The target was a peptidoglycan-binding domain-containing protein from Streptomyces.

Target sequence: MRATASAAPAPVLRIGDQGPEVKELQLRLGQLLLYTGDADGVYGKQVEDAVRNYQWSRGITADEPGVYGEATRAHLEAETSQP

Starting minibinder sequence: SAKEIIKEVLKKLAKKFGKEEFAEEVEEILNGGGTLNDLAKAIVERLSDEEVEQVIEELAKEAEKHKEEAGPLGFSPTYSALKIFIKLIEFKKQ

The predicted pose of the binder on its target:
């Protein structure tokens, strides 16, 4: 795992990841009633399922199902308020 | 909020359909931390195809009321949640 702010605008998040970016994702998914667990910053199965449901409902195919990548982030950030 | 709108639409339609047990299930899911995916599953499992179509139609009408909350072409979480919910129901209905 290597984090570099200069190489990518934002990290791709997936099951097993943790941190403030995951907490933001959880809160945004909560605004859409797709995630109702704790916003604890842990990308678990519930978060993965919520991301998959979001991708499916929006027809997002550019990112791996259940993985919060560039396309999924762009869509979600455009229709939710920054928490 | 989208949660309140969804609750009111589904409870109204459950009463119209004579399905008070479904109305109770909706309340339990939403108060118990259920997601839109959980609710969509309950809808397609409990309601007839014709009733599901009425749910979709009413949710679409409610979504249109909120389309312009952020501007003529903007989005809001309420509008987005309602549109997502419709899509989840449509996929499970097939």
């Amino acid at each position: 795992m290597r984090a570099t702010a200069s190489a990518a605008p934002a990290p791709v998040l997936r099951i097993g990841d943790q941190g403030p970016e995951v907490k933001e994702l959880q809160l945004r998914l909560g605004q859409l009633l797709l995630y109702t667990g704790d916003a604890d910053g842990v990308y678990g199965k519930q978060v993965e399922d919520a991301v998959r449901n979001y991708q499916w409902s929006r027809g997002i195919t550019a990112d791996e199902p259940g993985v919060y990548g560039e396309a999924t982030r762009a869509h979600l950030e455009a229709e939710t308020s920054q928490p | 909020s989208a949660k309140e709108i969804i609750k009111e639409v589904l409870k109204k339609l459950a009463k119209k359909f004579g399905k008070e047990e479904f109305a109770e299930e909706v309340e339990e899911i939403l108060n118990g931390g259920g997601t839109l995916n959980d609710l969509a599953k309950a809808i397609v499992e409990r309601l007839s195809d014709e009733e599901v179509e009425q749910v979709i139609e009413e949710l679409a009408k409610e979504a249109e009321k909120h389309k312009e909350e952020a501007g003529p072409l903007g989005f809001s979480p309420t509008y987005s949640a309602l549109k997502i919910f419709i899509k989840l129901i449509e996929f499970k209905k097939q």

All structures and outcomes here were computed, and none was checked by experiment.

As a result of K3E/G34D/S76A/I84T, predicted affinity fell sharply, and the binder could no longer be placed reliably. In the starting design, which remained the baseline, binder Lys3 lay against target Leu33, while Gly34 and Ser76 only grazed target Thr36 and Glu79. Binder Ile84, on helix 5, sat among target Leu32, Leu34, Tyr54 and Ser57. A smaller, more polar threonine may have suited that largely hydrophobic patch poorly, but the substitutions were not tested separately.

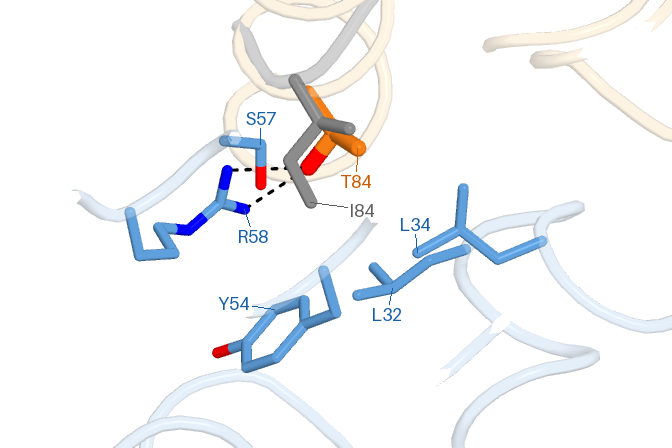
I84T beside target Leu32, Leu34, Tyr54, Ser57 and Arg58, with the old side chain in gray, the new one in orange and target residues in blue. In every panel, a dashed line is a polar contact in that particular model; the description keeps to bonds found in a majority of the models.

I read G71F as a gain for predicted binding, and it became the baseline. Position 71 lay in a binder loop, and neither glycine nor phenylalanine touched the target consistently. The contacts did not explain the gain, though replacing a flexible glycine could have steadied the loop.

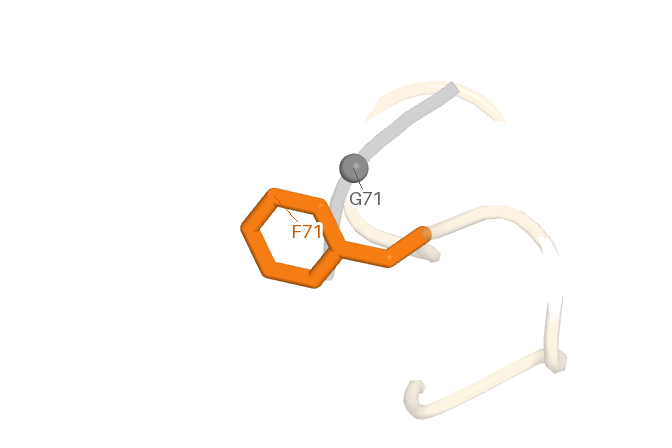
G71F, with the old binder laid onto the new pose and no target residue close enough to draw.

Our calculations indicated that T35L/A81H/I84E/K87T strongly disfavored complex formation, leaving no dependable binding mode. Binder Thr35 had rested on target Leu34, Ala81 on Leu32, and Ile84 on Leu34, Tyr54, Ser57 and Arg58. Binder Lys87 had met target Trp56 and Ser57, hydrogen bonding to the serine's backbone. Crowding at 81, a charge in the nonpolar patch at 84 and a shorter reach at 87 were all plausible causes. The baseline was kept.

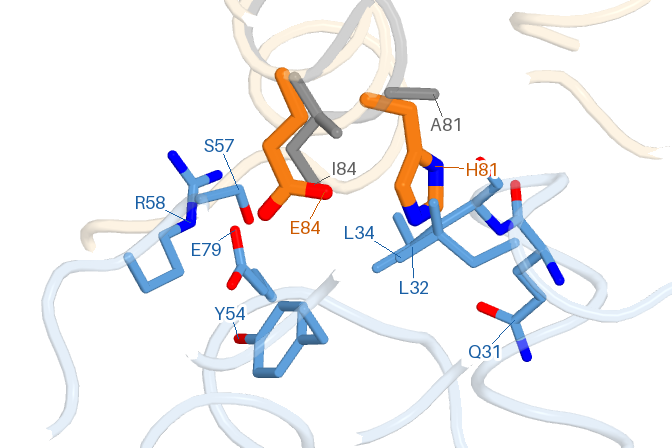
I84E and A81H, laid onto the earlier design's pose, near target Gln31, Leu32, Leu34, Tyr54, Ser57, Arg58 and Glu79.

With G74I, predicted affinity held about level, and the substitution was not kept. The binder's loop glycine had brushed target Ala78, whereas isoleucine found no lasting partner. Its added hydrophobic surface apparently went unused.

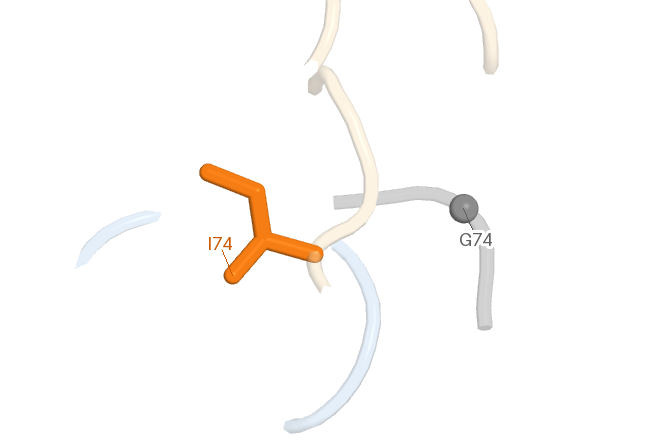
G74I, with the old binder laid onto the new pose and no target residue within drawing range.

As I saw it, L36Y was a heavy loss for predicted binding, and it was discarded. Binder Leu36, on helix 3, had nestled against target Leu33 and Leu34 and shared a backbone-to-backbone hydrogen bond with Leu33. With tyrosine, the complex had no trustworthy arrangement. A larger, rigid ring may have kept the backbones from approaching closely enough to pair.

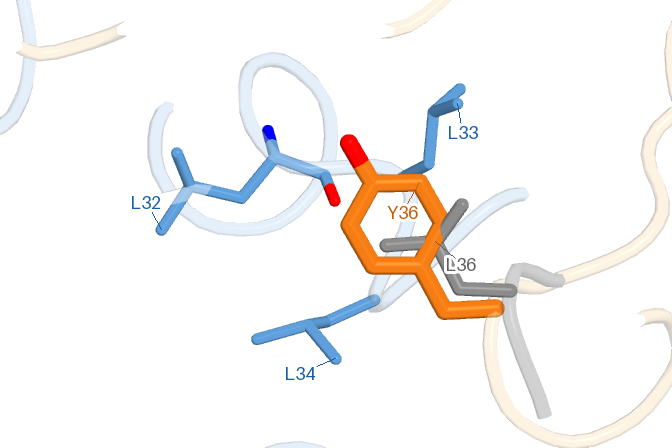
L36Y next to target Leu32, Leu33 and Leu34.

The calculations indicated that L36F strongly disfavored the complex too, so Leu36 stayed. The binder again lacked a reliable position, leaving no support for its former contacts with target Leu33 and Leu34. Since phenylalanine is hydrophobic and lacks tyrosine's hydroxyl, the shared problem was probably the size or shape of the ring.

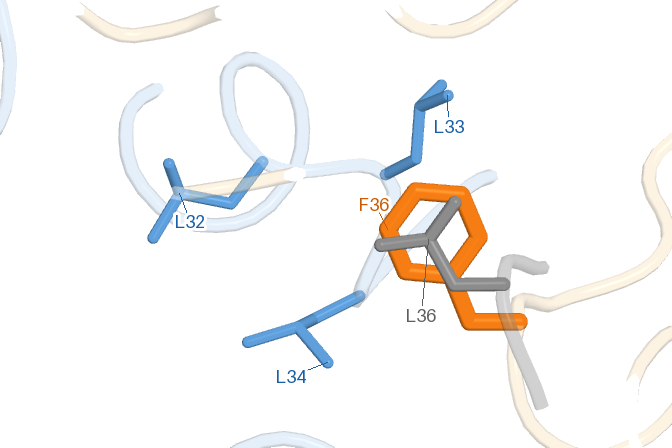
L36F next to target Leu32, Leu33 and Leu34.

Following L88A, computed affinity dropped steeply, and the candidate was set aside. Binder Leu88, on helix 5, had leaned on target Trp56, which alanine could scarcely reach. A tryptophan offers a broad nonpolar face, and a lone methyl group probably left too much of it uncovered.

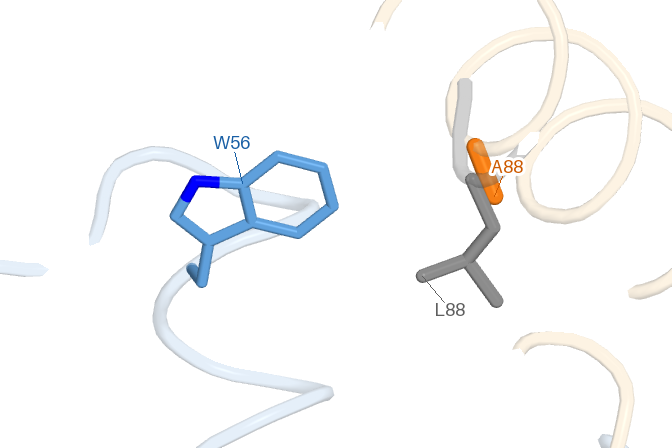
L88A beside target Trp56.

To my eye, F91R was a gain for modelled binding, and it joined the baseline. Near the end of binder helix 5, arginine lay against target Trp56 as phenylalanine had, while binder Lys87 lost its contact with that residue. Arginine can stack its flat, charged tip on an aromatic ring and tolerates water well. That might have suited this position, although the contacts alone did not establish the reason.

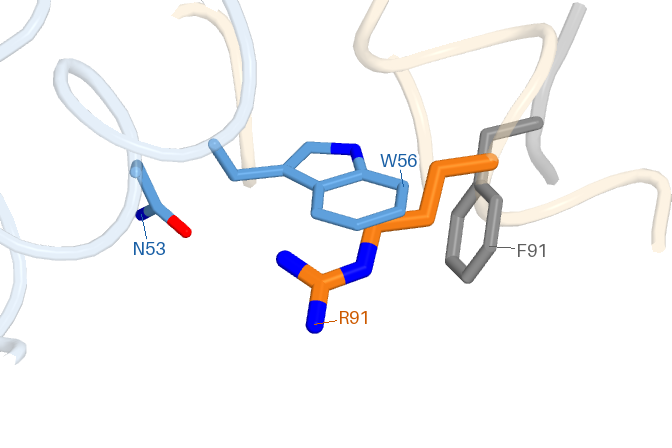
F91R near target Asn53 and Trp56.

In our calculations, S80I weighed heavily against complex formation, and it was dropped. Binder Ser80, on helix 5, had sat against target Glu79 and hydrogen bonded to both Glu79 and Arg58. Isoleucine, which has no hydroxyl, met target Leu32 and Leu34 instead, and binder Phe75 came away from target Glu79 and Thr80. The new hydrophobic contacts apparently could not replace a small polar residue linking charged partners.

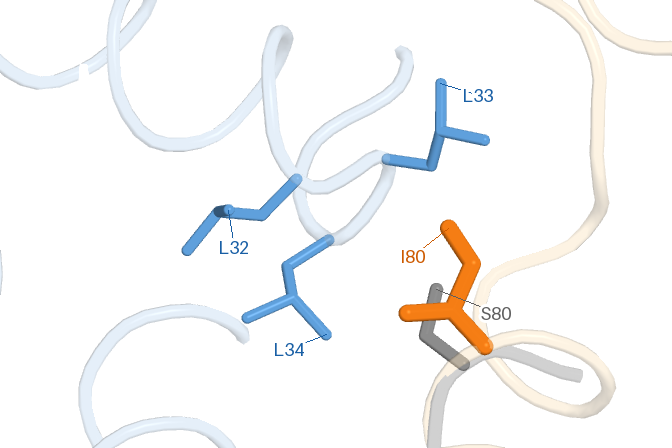
S80I, with the old binder laid onto the new pose, near target Leu32, Leu33 and Leu34.

As a result of T35Y, predicted affinity decreased greatly, so the baseline stood. In the binder loop before helix 3, tyrosine kept threonine's contact with target Leu34 and also reached Gln46. The backbone of binder Gly34 gained a hydrogen bond to target Thr36, and binder Lys87 regained target Trp56 and bonded to the Ser57 backbone. However, binder Ser80 no longer rested against target Glu79. The ring may have shifted the fit, but these contacts did not readily explain so large a loss.

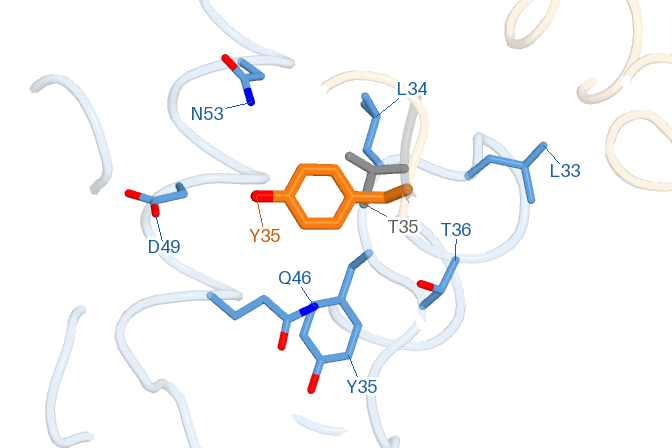
T35Y among target Leu33, Leu34, Tyr35, Thr36, Gln46, Asp49 and Asn53.

I took K83I to be a non-event for predicted binding, and it was not adopted. Both side chains at this position on binder helix 5 only skimmed target Arg58, and binder Ile84 lost its contact with that arginine. Removing a positive charge near Arg58 might have been expected to help, but the position was probably too peripheral to matter much.

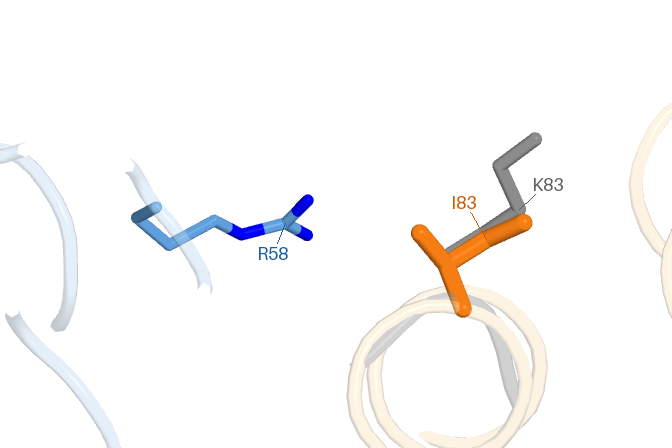
K83I beside target Arg58.

Our calculations indicated that F75Y was roughly neutral toward complex formation, and the baseline was unchanged. Binder Phe75, in the loop before helix 5, had spread across target Glu79, Thr80 and Ser81, whereas tyrosine kept only Glu79. Close packing from this position onto that polar stretch seemed to contribute little.

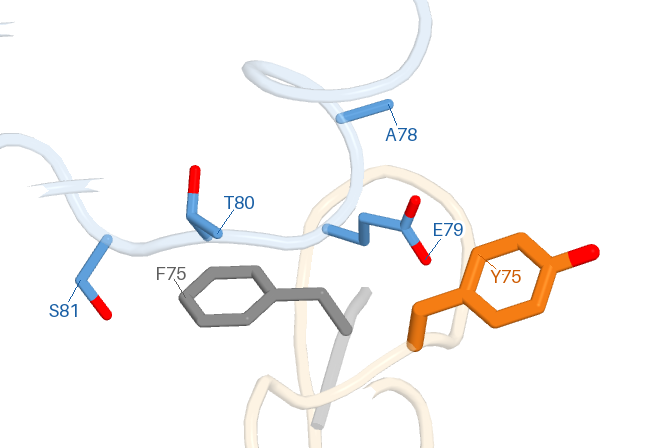
F75Y near target Ala78, Glu79, Thr80 and Ser81.

With T35S/L36K/P77G/A81I, expected affinity fell a long way, no credible docked arrangement remained, and the candidate was rejected. Binder Thr35 had touched target Leu34, Leu36 had paired with Leu33, and Ala81 had rested on Leu32. Binder Pro77 had lightly brushed target Gln31, Leu32 and Glu79. A charge beside the target's leucines, extra bulk at 81 or a loosened start to helix 5 could each have contributed, and their effects could not be separated.

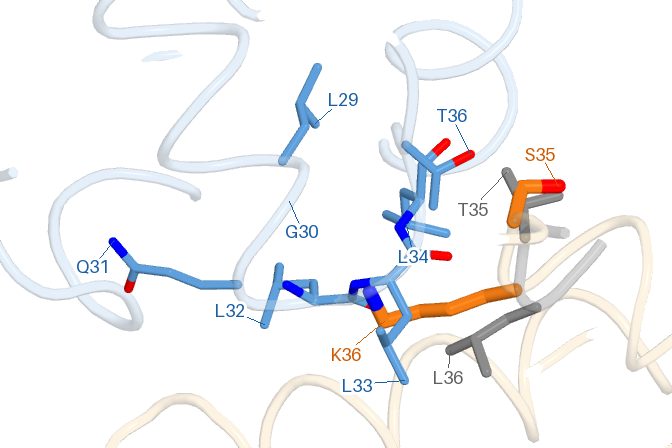
L36K and T35S, laid onto the earlier design's pose, near target Leu29, Gly30, Gln31, Leu32, Leu33, Leu34 and Thr36.

The way I saw it, E4R/E69P/F75K/L88F was a gain for predicted binding, and the whole set entered the baseline. Binder Leu88 had by then been only in light contact with target Leu34, Asn53 and Trp56, and phenylalanine settled against all of them. Binder positions 4, on helix 1, and 69, in a loop, had no persistent target partner before or after. Binder Lys75 gave up phenylalanine's contacts with target Glu79, Thr80 and Ser81 and sat near the like charge of Arg58. Meanwhile, binder Phe71 reached target Glu79 and Thr80, and Pro72 reached Ala78.

Fuller coverage at 88 would fit the earlier loss with alanine, and proline might have helped reshape the loop. No substitution was isolated, however, so the gain belonged to the set.

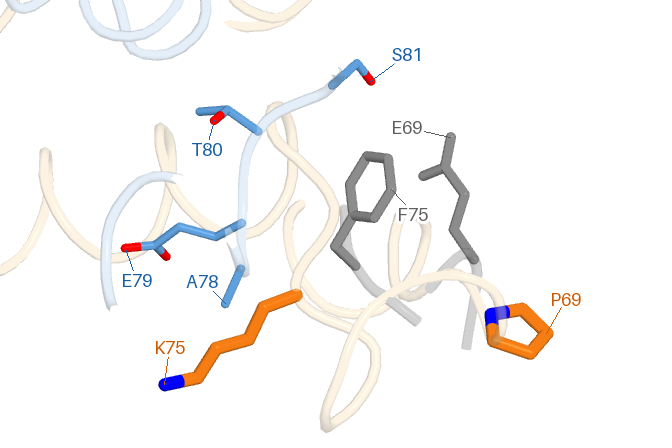
F75K and E69P, shown with target Ala78, Glu79, Thr80 and Ser81.

By our calculations, A2Q neither favored nor disfavored the complex appreciably, and it was left out. On binder helix 1, alanine had hardly reached target Gln31 and Leu33. Glutamine lay against Leu33 and hydrogen bonded to the Gln31 backbone. That bond may merely have replaced comparable ones with water.

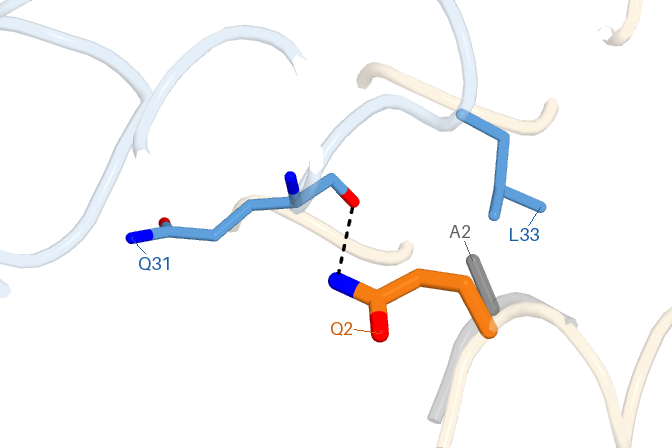
A2Q beside target Gln31 and Leu33.

After K75R, predicted affinity stayed about the same, and Lys75 was retained. The binder's lysine had been close to the positive charge of target Arg58, while arginine instead made glancing contact with target Ala78 and Glu79. As with the tyrosine substitution, changing this position's contacts mattered little, suggesting that it was tolerant.

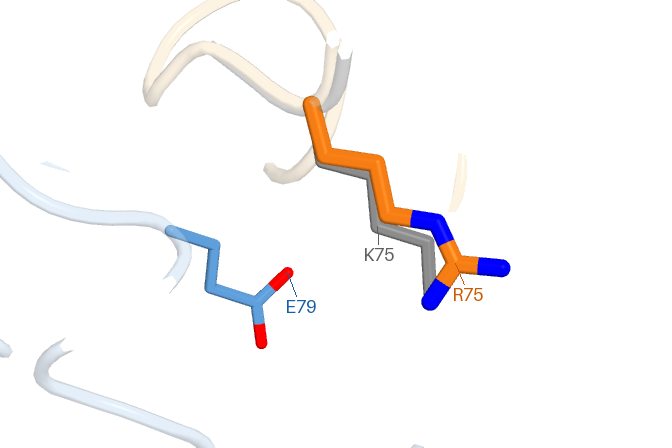
K75R near target Glu79.

The best design carried E4R/E69P/G71F/F75K/L88F/F91R. It was predicted to bind far better than the start, with a confidently modelled interface.

Final minibinder sequence: SAKRIIKEVLKKLAKKFGKEEFAEEVEEILNGGGTLNDLAKAIVERLSDEEVEQVIEELAKEAEKHKEPAFPLGKSPTYSALKIFIKFIERKKQ

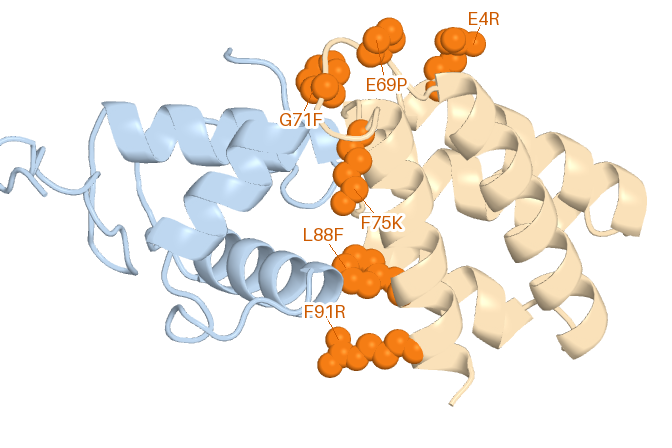
The whole final complex, with the target in pale blue, the binder in pale orange and side chains that differ from the start as orange spheres.

For this target, the predictions favored a binder that covered the leucines at 32 to 34 and the helical face bearing Trp56. Binder position 36 did best with leucine, its backbone paired with target Leu33, and position 35 with a compact threonine against Leu34. Binder Lys3 also lay on target Leu33, and the Gly33 backbone bonded to target Thr36.

Along binder helix 5, the predictions favored a small hydrogen-bonding serine at 80 for target Glu79 and a large hydrophobic side chain at 88 for target Trp56, with arginine beside it at 91. The best design also kept a small Ala81 against target Leu32, a nonpolar Ile84 against Leu34 and Tyr54, and a long Lys87 reaching the Ser57 backbone, although these were only varied in groups. Phenylalanine was preferred to glycine at binder position 71 and eventually met target Glu79 and Thr80.

The predictions argued against the aromatic rings tried at binder positions 35 and 36, isoleucine at 80 and trimming 88 to alanine. Groups of substitutions that made 84 polar or enlarged 81 also fared poorly. The single substitutions at 2, 74, 75 and 83 changed little, even when they added a hydrogen bond.